What a nanobody needs to grip a greasy helical patch edged with charge

Some protein surfaces offer a binder two jobs at once. The site here, on a ribosomal protein L7/L12 C-terminal domain-containing protein from Clostridium intestinale, is mostly helix. Leucines, an isoleucine, a valine and two aromatic residues give it a greasy face, while glutamates, a lysine and a few small polar residues sit among them. A binder must cover the grease without leaving the charges badly matched. The starting point is a nanobody, whose three variable loops (CDR1, CDR2 and CDR3) do most of the reaching.

Every structure and every outcome below is computed by a prediction model; nothing was measured in a laboratory.

Target sequence: MEYFTYPLFAFMFMAALFTISNLSSELKRSNKLLEKIANHIGAINPPVSALEDEEFNLYISKQEKIKAIKRYRELTGEGLREAKDYVDSLFK
Starting nanobody: QVQLQESGGGLVQAGGSLRLSCAASGRTESIKITGWFRQAPGKEREFVAAIFVKNGKTYDADSVKGRFAISRDNAKNTVYLQMNSLKPEDTAVYYCAALALLTEGGYSYLEMYWGQGTQVTVSS

Co-folded model of the target and the binder:
């Protein structure tokens, strides 16, 4: 084989691999965002003020699921089932 | 994404002290709370302490109150756990955890991030 064809082919192949790797990484990020949006929409659409609530954030950060559910219901007025579904999605 | 790296674990005699560090990287501006959990062999992971980024308010588990102190260096995005008067029952793997509020594509959501853990062993 010609000595110069190997370097050119290898360069073109490596360029394609970099492009595929970049696209794969962006697709994974986009898919993760879509999954989070789908879970959010499928359960409820809480106001940003509920997501920023200090007490709610504390219970989530402490992994206290029952207290988090109770606080979420206080903040949003949602039923037990809806609140549980949302809070459960945060503990996965 | 947010990445957390713990350090400072090791072997220490009962009554001794140890300082754990948790360095955050990535989208660190999204972090609302950073804290520590621990898991002893055969036990469930338990909360140890947490600190709010915005106001610096801290919360400690009753089992460590008065002995452990959590603090934060905002300039380094690093949270510390000062562990004093250590007891054999404090022996566990200590995990750093952070709760972040992220916005992507105009949507806001909460996500919990975990470090890999650091072993703390307290000998009698």
């Amino acid at each position: 084989m010609e000595y110069f064809t190997y370097p050119l082919f290898a360069f073109m192949f490596m360029a394609a691999l970099f492009t595929i790797s970049n696209l794969s990484s962006e697709l994974k990020r986009s898919n993760k965002l879509l999954e989070k949006i789908a879970n959010h929409i499928g359960a409820i659409n809480p106001p940003v003020s509920a997501l920023e609530d200090e007490e709610f954030n504390l219970y989530i950060s402490k992994q206290e699921k029952i207290k988090a559910i109770k606080r979420y219901r206080e903040l949003t007025g949602e039923g037990l089932r809806e609140a549980k579904d949302y809070v459960d999605s945060l503990f996965k | 994404q947010v990445q957390l790296q713990e350090s400072g674990g090791g072997l220490v005699q009962a009554g001794g002290s140890l300082r754990l560090s948790c360095a955050a990287s990535g989208r660190t501006e999204s972090i609302k709370i950073t804290g520590w959990f621990r898991q002893a062999p055969g036990k469930e992971r338990e909360f140890v302490a947490a600190i709010f980024v915005k106001n610096g308010k801290t919360y400690d588990a009753d089992s460590v109150k008065g002995r452990f102190a959590i603090s934060r260096d905002n300039a380094k995005n690093t949270v510390y756990l000062q562990m004093n008067s250590l007891k054999p029952e404090d022996t566990a793997v200590y995990y750093c955890a952070a709760l972040a509020l992220l916005t992507e594509g105009g949507y806001s959501y909460l996500e919990m991030y975990w470090g890999q853990g650091t072993q703390v062993t307290v000998s009698s």

In the starting model, the nanobody's CDR3 does much of the greasy work. Its L110 sits against the target's L51, F56 and L90, L101 lies on L51 and E52, and L99 covers N57, I60 and S61. M112 also rests on S61. In CDR1, I33 meets N57 and S61. In CDR2, F52 covers E54 and L58, Y59 adds to the cover on L58, and N55 hydrogen-bonds to E54. Framework residues F37, F47 and W114 reach the stretch from S61 to Q63. This design is the first baseline, and a variant replaces it only if it is predicted to do better.

Q: Trial 1 makes three edits: Y to Q at position 59 in CDR2, and L to V at position 99 and Y to L at position 109 in CDR3. Do they help?

A: No, the variant is a poorer predicted binder, and the baseline stays. Before the edits, Y59 covers the target's L58, L99 rests on N57, I60 and S61, and Y109 only grazes L51. The new pose is too uncertain to read contacts from. Valine is smaller than leucine, so it may fill less space at position 99, but the three edits can't be separated.

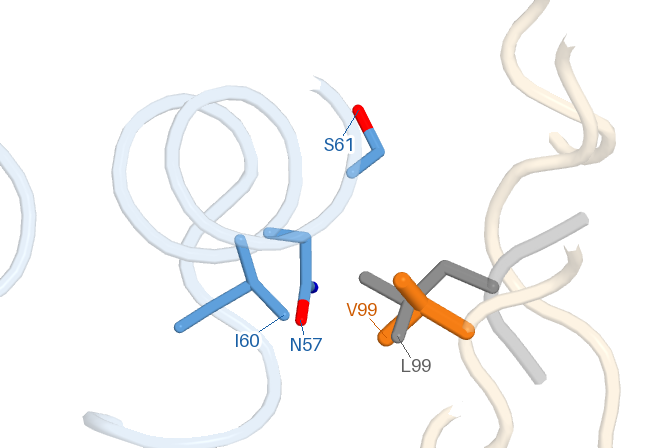
L to V at position 99, with the old side chain in gray, the new one in orange and the target's N57, I60 and S61 in blue. In every panel, a dashed line is a polar contact in that particular model; the description keeps to bonds found in a majority of the models.

Q: Trial 2 edits N to I at position 55 and Y to F at position 59 in CDR2, plus Y to P at position 109 and L to I at position 110 in CDR3. What does the model make of it?

A: It is expected to be a much weaker binder, so the baseline holds. N55 had a hydrogen bond to the target's E54, and isoleucine's side chain can't form one, which may contribute. The modelled pose is again unreliable, so the fate of L110's contacts with L51, F56 and L90 is unknown.

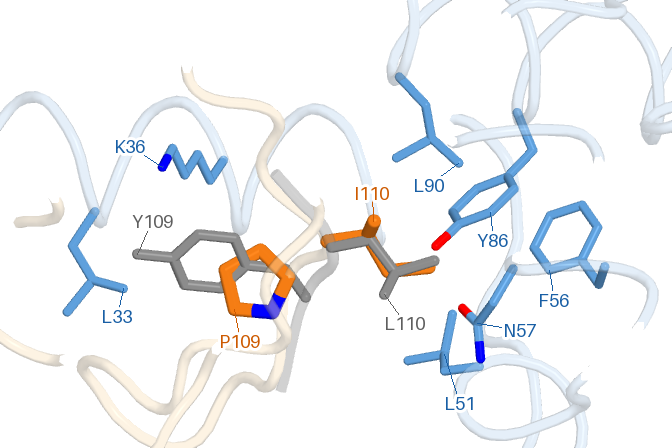
L to I at position 110 and Y to P at position 109, laid onto the earlier design's pose near the target's L51, F56 and L90.

Q: In trial 3, CDR2 takes F to N at position 52 and N to D at position 55, while CDR3 takes Y to L at position 107 and Y to F at position 109. Better or worse?

A: Inferior by the score, and the baseline is unchanged. F52 had covered the target's E54 and L58, and N55 had bonded to E54. Aspartate carries the same negative charge as E54, so repulsion is a plausible cost. With no trustworthy pose, that remains a guess.

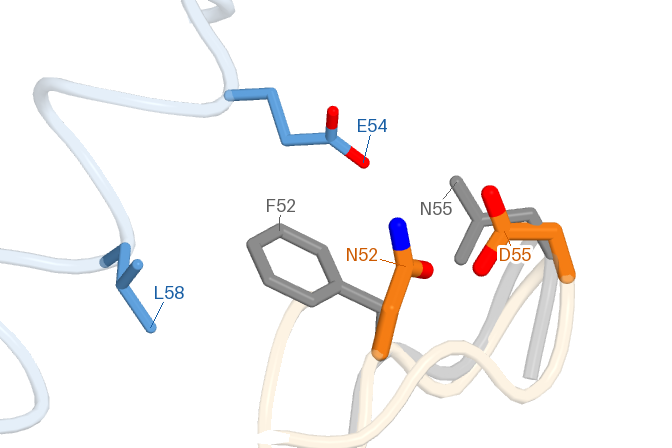
F to N at position 52 and N to D at position 55, laid onto the earlier design's pose beside the target's E54 and L58.

Q: Trial 4 edits K to L at position 32 and T to N at position 34 in CDR1, and F to S at position 52 in CDR2. Does the trade pay?

A: Yes, this variant is more likely to bind, by the model, and becomes the new baseline. L32 now lightly touches the target's L51 and N57, where K32 had no steady contact. S52 loses the cover on E54 and L58, and position 34 touches nothing before or after. Swapping a charged side chain for a greasy one near L51 may help, but the contacts don't fully explain the gain.

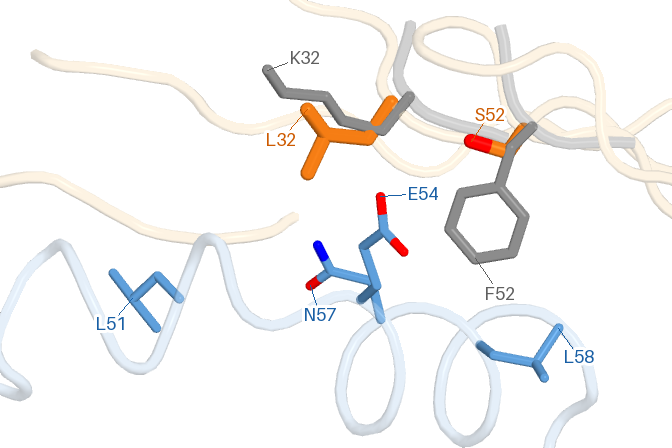
F to S at position 52 and K to L at position 32, near the target's L51, E54, N57 and L58.

Q: Trial 5 edits S to F at position 52 and N to H at position 55 in CDR2, with L to Y at position 101 and L to I at position 110 in CDR3. Does this build on the last design?

A: It does: the combination is predicted to improve binding, and all four edits carry forward. F52 again covers the target's E54 and L58. H55 keeps the hydrogen bond to E54, Y101 still lies on L51 and E52, and I110 still meets L51, F56 and L90. Y107 loses a contact with N45. The restored aromatic surface at position 52 is the clearest gain and may contribute, though no edit was tested alone.

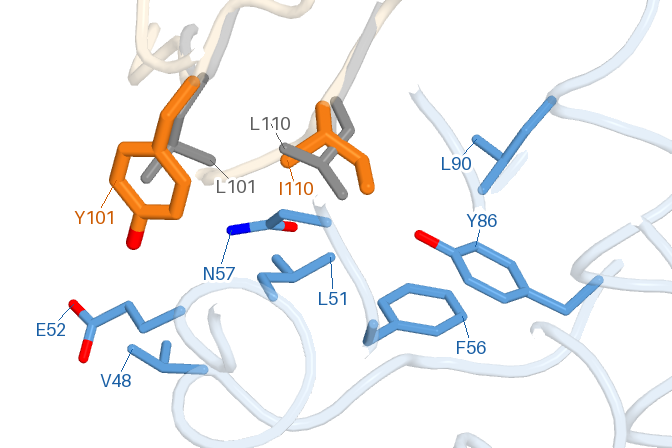
L to I at position 110 and L to Y at position 101, with the old binder laid onto the new pose near the target's L51, E52, F56 and L90.

Q: Trial 6 pairs L to T at position 32 in CDR1 and Y to Q at position 59 in CDR2 with L to F at position 99 and Y to F at position 107 in CDR3. What follows?

A: A large drop: the variant is far less likely to bind, by the model, and the baseline stays. T32 loses a light touch on the target's N57. Yet Q59 keeps L58 and adds a hydrogen bond to K62, F99 keeps all its neighbors, and F107 grazes N45. Phenylalanine's extra bulk may fit poorly at position 99, but the contacts don't account for so large a fall.

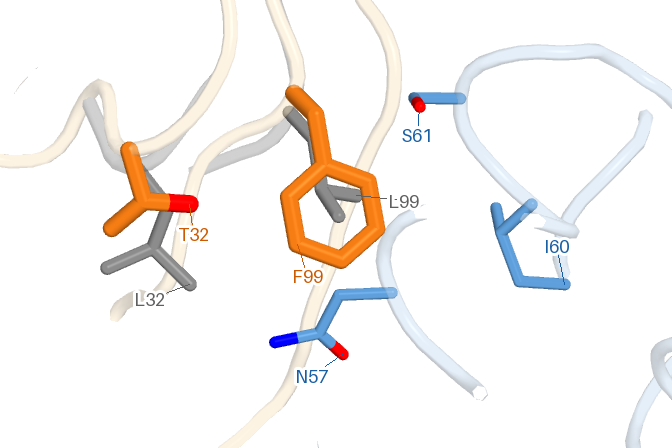
L to F at position 99 and L to T at position 32, near the target's N57, I60 and S61.

Q: Trial 7 edits E to F at position 29 in CDR1, H to S at position 55 in CDR2, and G to S at position 105 and I to L at position 110 in CDR3. How does it fare?

A: Far worse by the score, so nothing is kept. S55 loses the hydrogen bond to the target's E54, perhaps because serine is too short to reach. Y101 also gives up E52. L110 holds the same neighbors as I110, and positions 29 and 105 have no steady target contact either way.

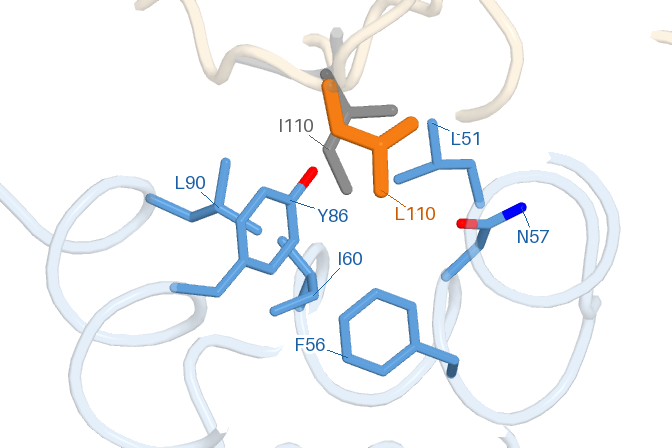
I to L at position 110, among target residues including L51, F56 and L90.

Q: What if CDR1 takes E to S at position 29 and N to D at position 34, CDR2 takes H to N at position 55, and CDR3 takes I to L at position 110, as in trial 8?

A: The model expects a much weaker binder, and the baseline remains. N55 only brushes the target's E54, though asparagine bonded to it in the starting design. That lost bond may matter, but it can't be isolated. L110 keeps its contacts, Y107 gains N45, and positions 29 and 34 stay clear of the target.

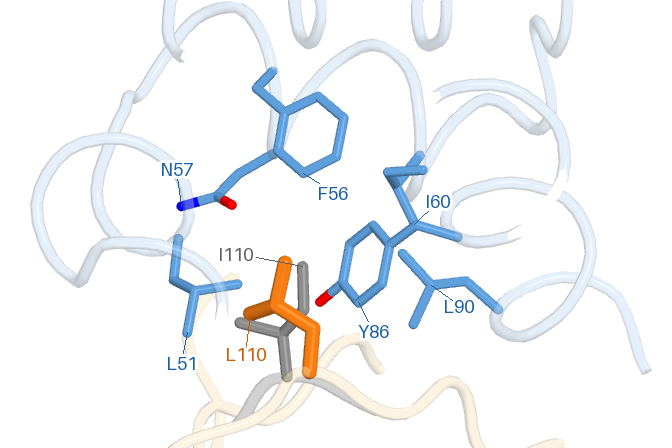
I to L at position 110, seen with the target's L51, F56, I60 and L90.

Q: Trial 9 stays in CDR3: Y to K at position 101, G to S at position 105, Y to L at position 107 and Y to F at position 109. Is a new charge useful here?

A: Not in this company: the variant is inferior by the score, and the baseline stands. K101 forms a salt bridge with the target's E52 but gives up L51. L107 grazes N45, F109 still skims L51, and S105 touches nothing. Losing greasy contact may cost more than the charge pair returns.

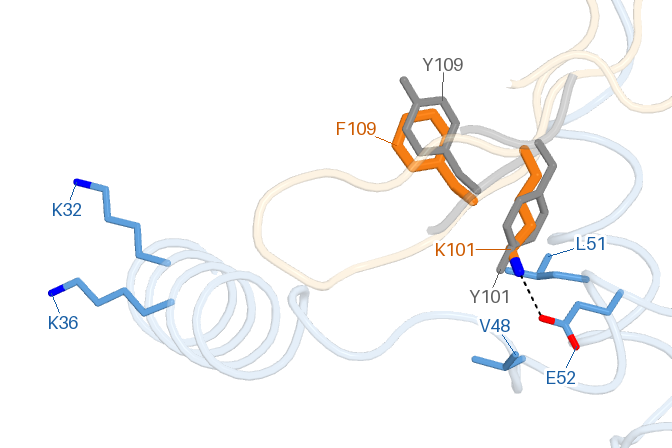
Y to K at position 101 and Y to F at position 109, near the target's L51 and E52.

Q: Trial 10 edits I to L at position 33 in CDR1, and Y to N at position 101, Y to Q at position 107 and S to T at position 108 in CDR3. Can the site accept them?

A: Binding is predicted to be badly impaired, and the baseline is kept. I33 had met the target's N57 and S61, and Y101 had covered L51 and E52. Asparagine is smaller and more polar than tyrosine, so it may cover L51 poorly. The variant's pose is too unsure to check.

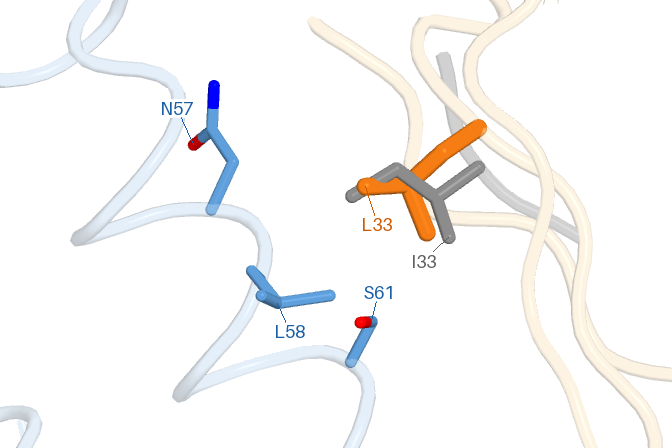
I to L at position 33, near the target's N57, L58 and S61.

Q: In trial 11, H becomes Y at position 55 in CDR2, while CDR3 takes G to I at position 105, Y to Q at position 107 and Y to D at position 113. Does a new polar contact follow, and does it help?

A: The contact appears, but this is a far poorer predicted binder, and the baseline holds. Q107 hydrogen-bonds to the target's N45, while Y55 merely skims E54 where H55 had bonded. The new bond may not repay the lost one. Positions 105 and 113 make no steady target contact.

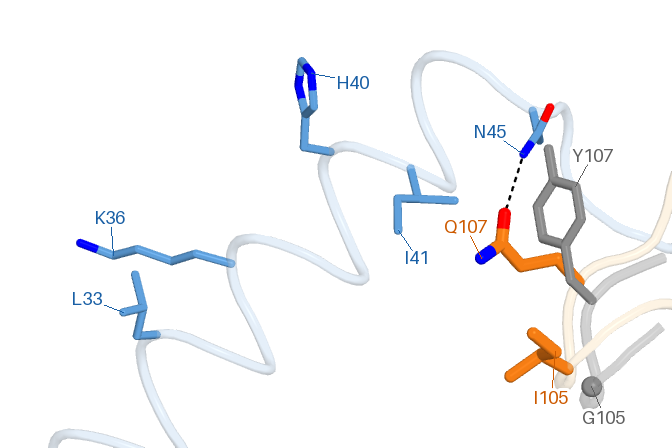
Y to Q at position 107 and G to I at position 105, near the target's H40, I41 and N45.

Q: Trial 12 edits E to S at position 104, Y to Q at position 109 and M to L at position 112, all in CDR3. Is leucine a fair stand-in for methionine?

A: The set as a whole is much less likely to bind, by the model, so the baseline stays. M112 had rested firmly on the target's S61, whereas L112 only grazes I60, S61 and Q63. L99 also loses I60. Methionine's longer, unbranched chain may suit this spot better. Q109 still skims L51, and position 104 is idle.

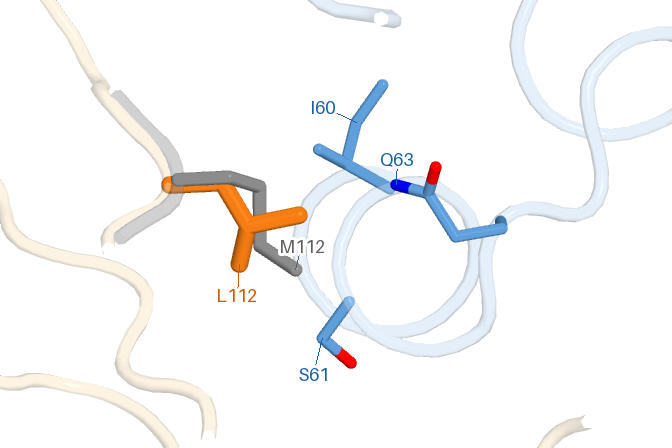
M to L at position 112, beside the target's I60, S61 and Q63.

Q: Trial 13 edits F to R at position 52 in CDR2, and E to F at position 104 and Y to E at position 109 in CDR3. What does the model predict?

A: A far weaker binder, leaving the baseline in place. R52 hydrogen-bonds to the backbone of the target's E54 but loses L58, and H55 loses its own bond to E54. Y107 gains E35 and A38. E109 still grazes L51, where a negative charge beside a greasy side chain is a poor match and may add to the cost.

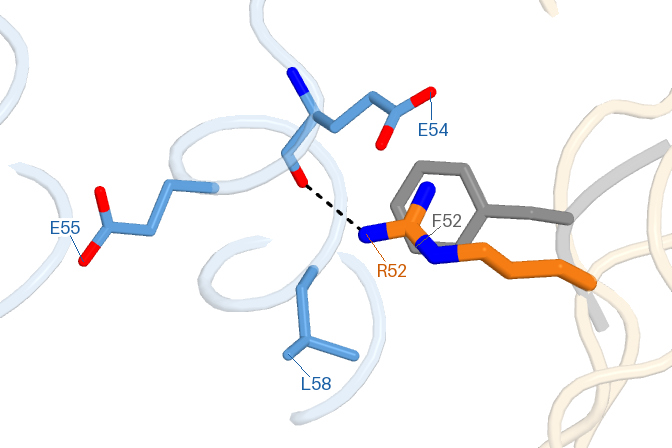
F to R at position 52, near the target's E54, E55 and L58.

Q: Trial 14 edits Y to I at position 59 in CDR2, then L to Y at position 99, Y to F at position 109 and E to I at position 111 in CDR3. Does reshuffling the greasy and aromatic residues work?

A: It scores far below the baseline, which is retained. Y59 had covered the target's L58, and L99 had sat on N57, I60 and S61. Tyrosine is bulkier than leucine and may not fit that second spot. No dependable pose is available to test the idea.

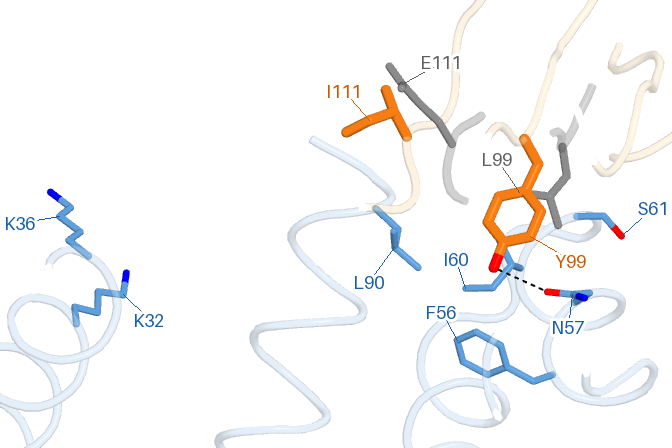
L to Y at position 99 and E to I at position 111, near target residues including F56, N57, I60 and L90.

Q: Trial 15 edits H to D at position 55 and Y to H at position 59 in CDR2, and Y to I at position 101 in CDR3. What is the result?

A: Binding is predicted to be much impaired, and the baseline survives. D55 places a negative charge close to the target's E54, so repulsion is a likely contributor. H59 still covers L58, and I101 still lies on L51 and E52.

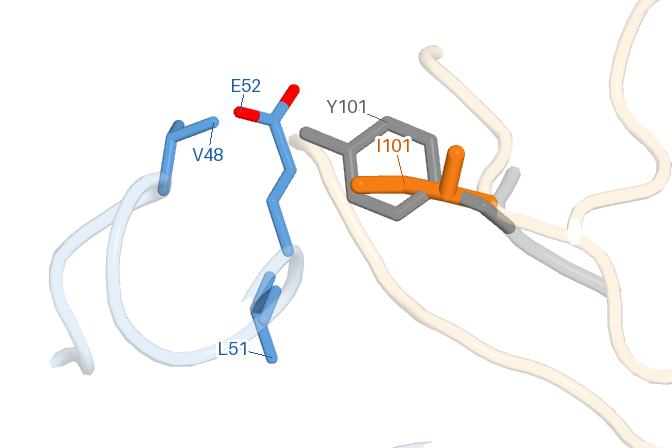
Y to I at position 101, near the target's V48, L51 and E52.

Q: Trial 16 replaces three CDR3 tyrosines: Y to I at position 101, Y to S at position 107 and Y to I at position 109. Are the rings needed?

A: Without them the variant is a far poorer predicted binder, and the baseline is unchanged. I101 keeps the target's L51 but loses E52, I109 still skims L51, and position 107 has no steady contact either way. Lost aromatic surface may be part of the answer, though the modest contact change doesn't explain the size of the drop.

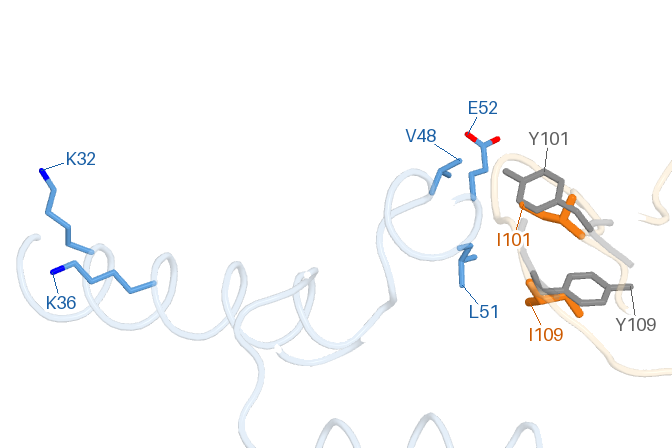
Y to I at positions 101 and 109, near the target's V48, L51 and E52.

Q: Trial 17 edits I to V at position 33 in CDR1, and G to S at position 105, S to G at position 108 and I to L at position 110 in CDR3. Do these small changes add up?

A: They add up to a weaker expected binder, and the baseline stays. V33 keeps the target's S61 but loses N57, perhaps because valine is shorter than isoleucine. L99 drops S61 and Y101 drops E52, while F52 gains N57 and Y107 gains N45. L110 holds its neighbors, G108 still skims L51, and S105 is idle.

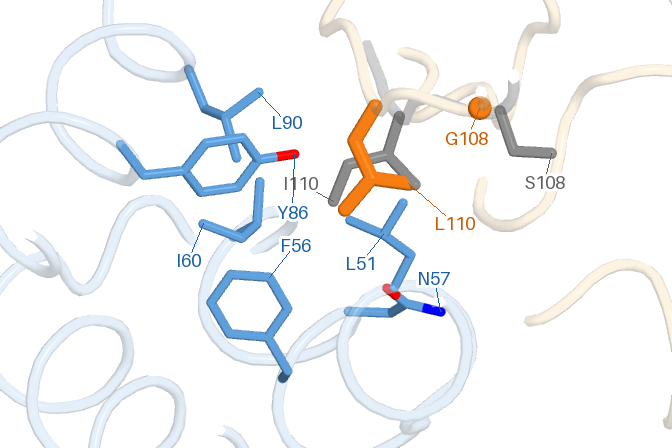
I to L at position 110 and S to G at position 108, near the target's L51, F56 and L90.

The best design is therefore the one from trial 5, predicted to be far better than the start. It differs by K to L at position 32, T to N at position 34, N to H at position 55, L to Y at position 101 and L to I at position 110. The model is moderately confident in its interface.

Final nanobody: QVQLQESGGGLVQAGGSLRLSCAASGRTESILINGWFRQAPGKEREFVAAIFVKHGKTYDADSVKGRFAISRDNAKNTVYLQMNSLKPEDTAVYYCAALAYLTEGGYSYIEMYWGQGTQVTVSS

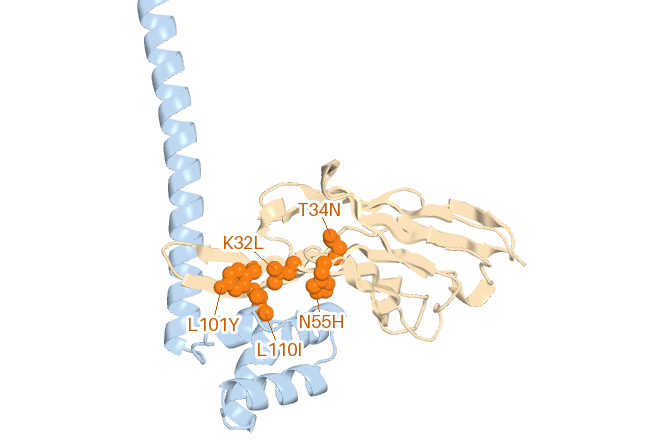
The whole final complex, with the target in pale blue, the binder in pale orange and the side chains that differ from the start as orange spheres.

What does this target want from a binder? The predictions favor a greasy core. That means isoleucine at position 33 against N57 and S61, leucine at 99 against N57, I60 and S61, and methionine at 112 on S61. Smaller or larger side chains at 99 all came with losses. Isoleucine at 110 suits L51, F56 and L90, but leucine makes the same contacts, so that preference is uncertain.

Around this core, aromatic residues are favored: tyrosine at 59 over L58, and tyrosine at 101 over L51 and E52. Phenylalanine at 52 covers E54 and L58 in the best design, although one improvement came without it. Position 55 should offer E54 a hydrogen bond, as histidine does. Avoid aspartate there, since its charge matches that of E54. The framework contacts from F37, F47 and W114 were never tested.

Be wary of trading greasy cover for a polar contact: a salt bridge to E52 and a hydrogen bond to N45 both appeared in variants that fell behind. Since every trial combined edits, these are leanings, and testing single edits would be the way to firm them up.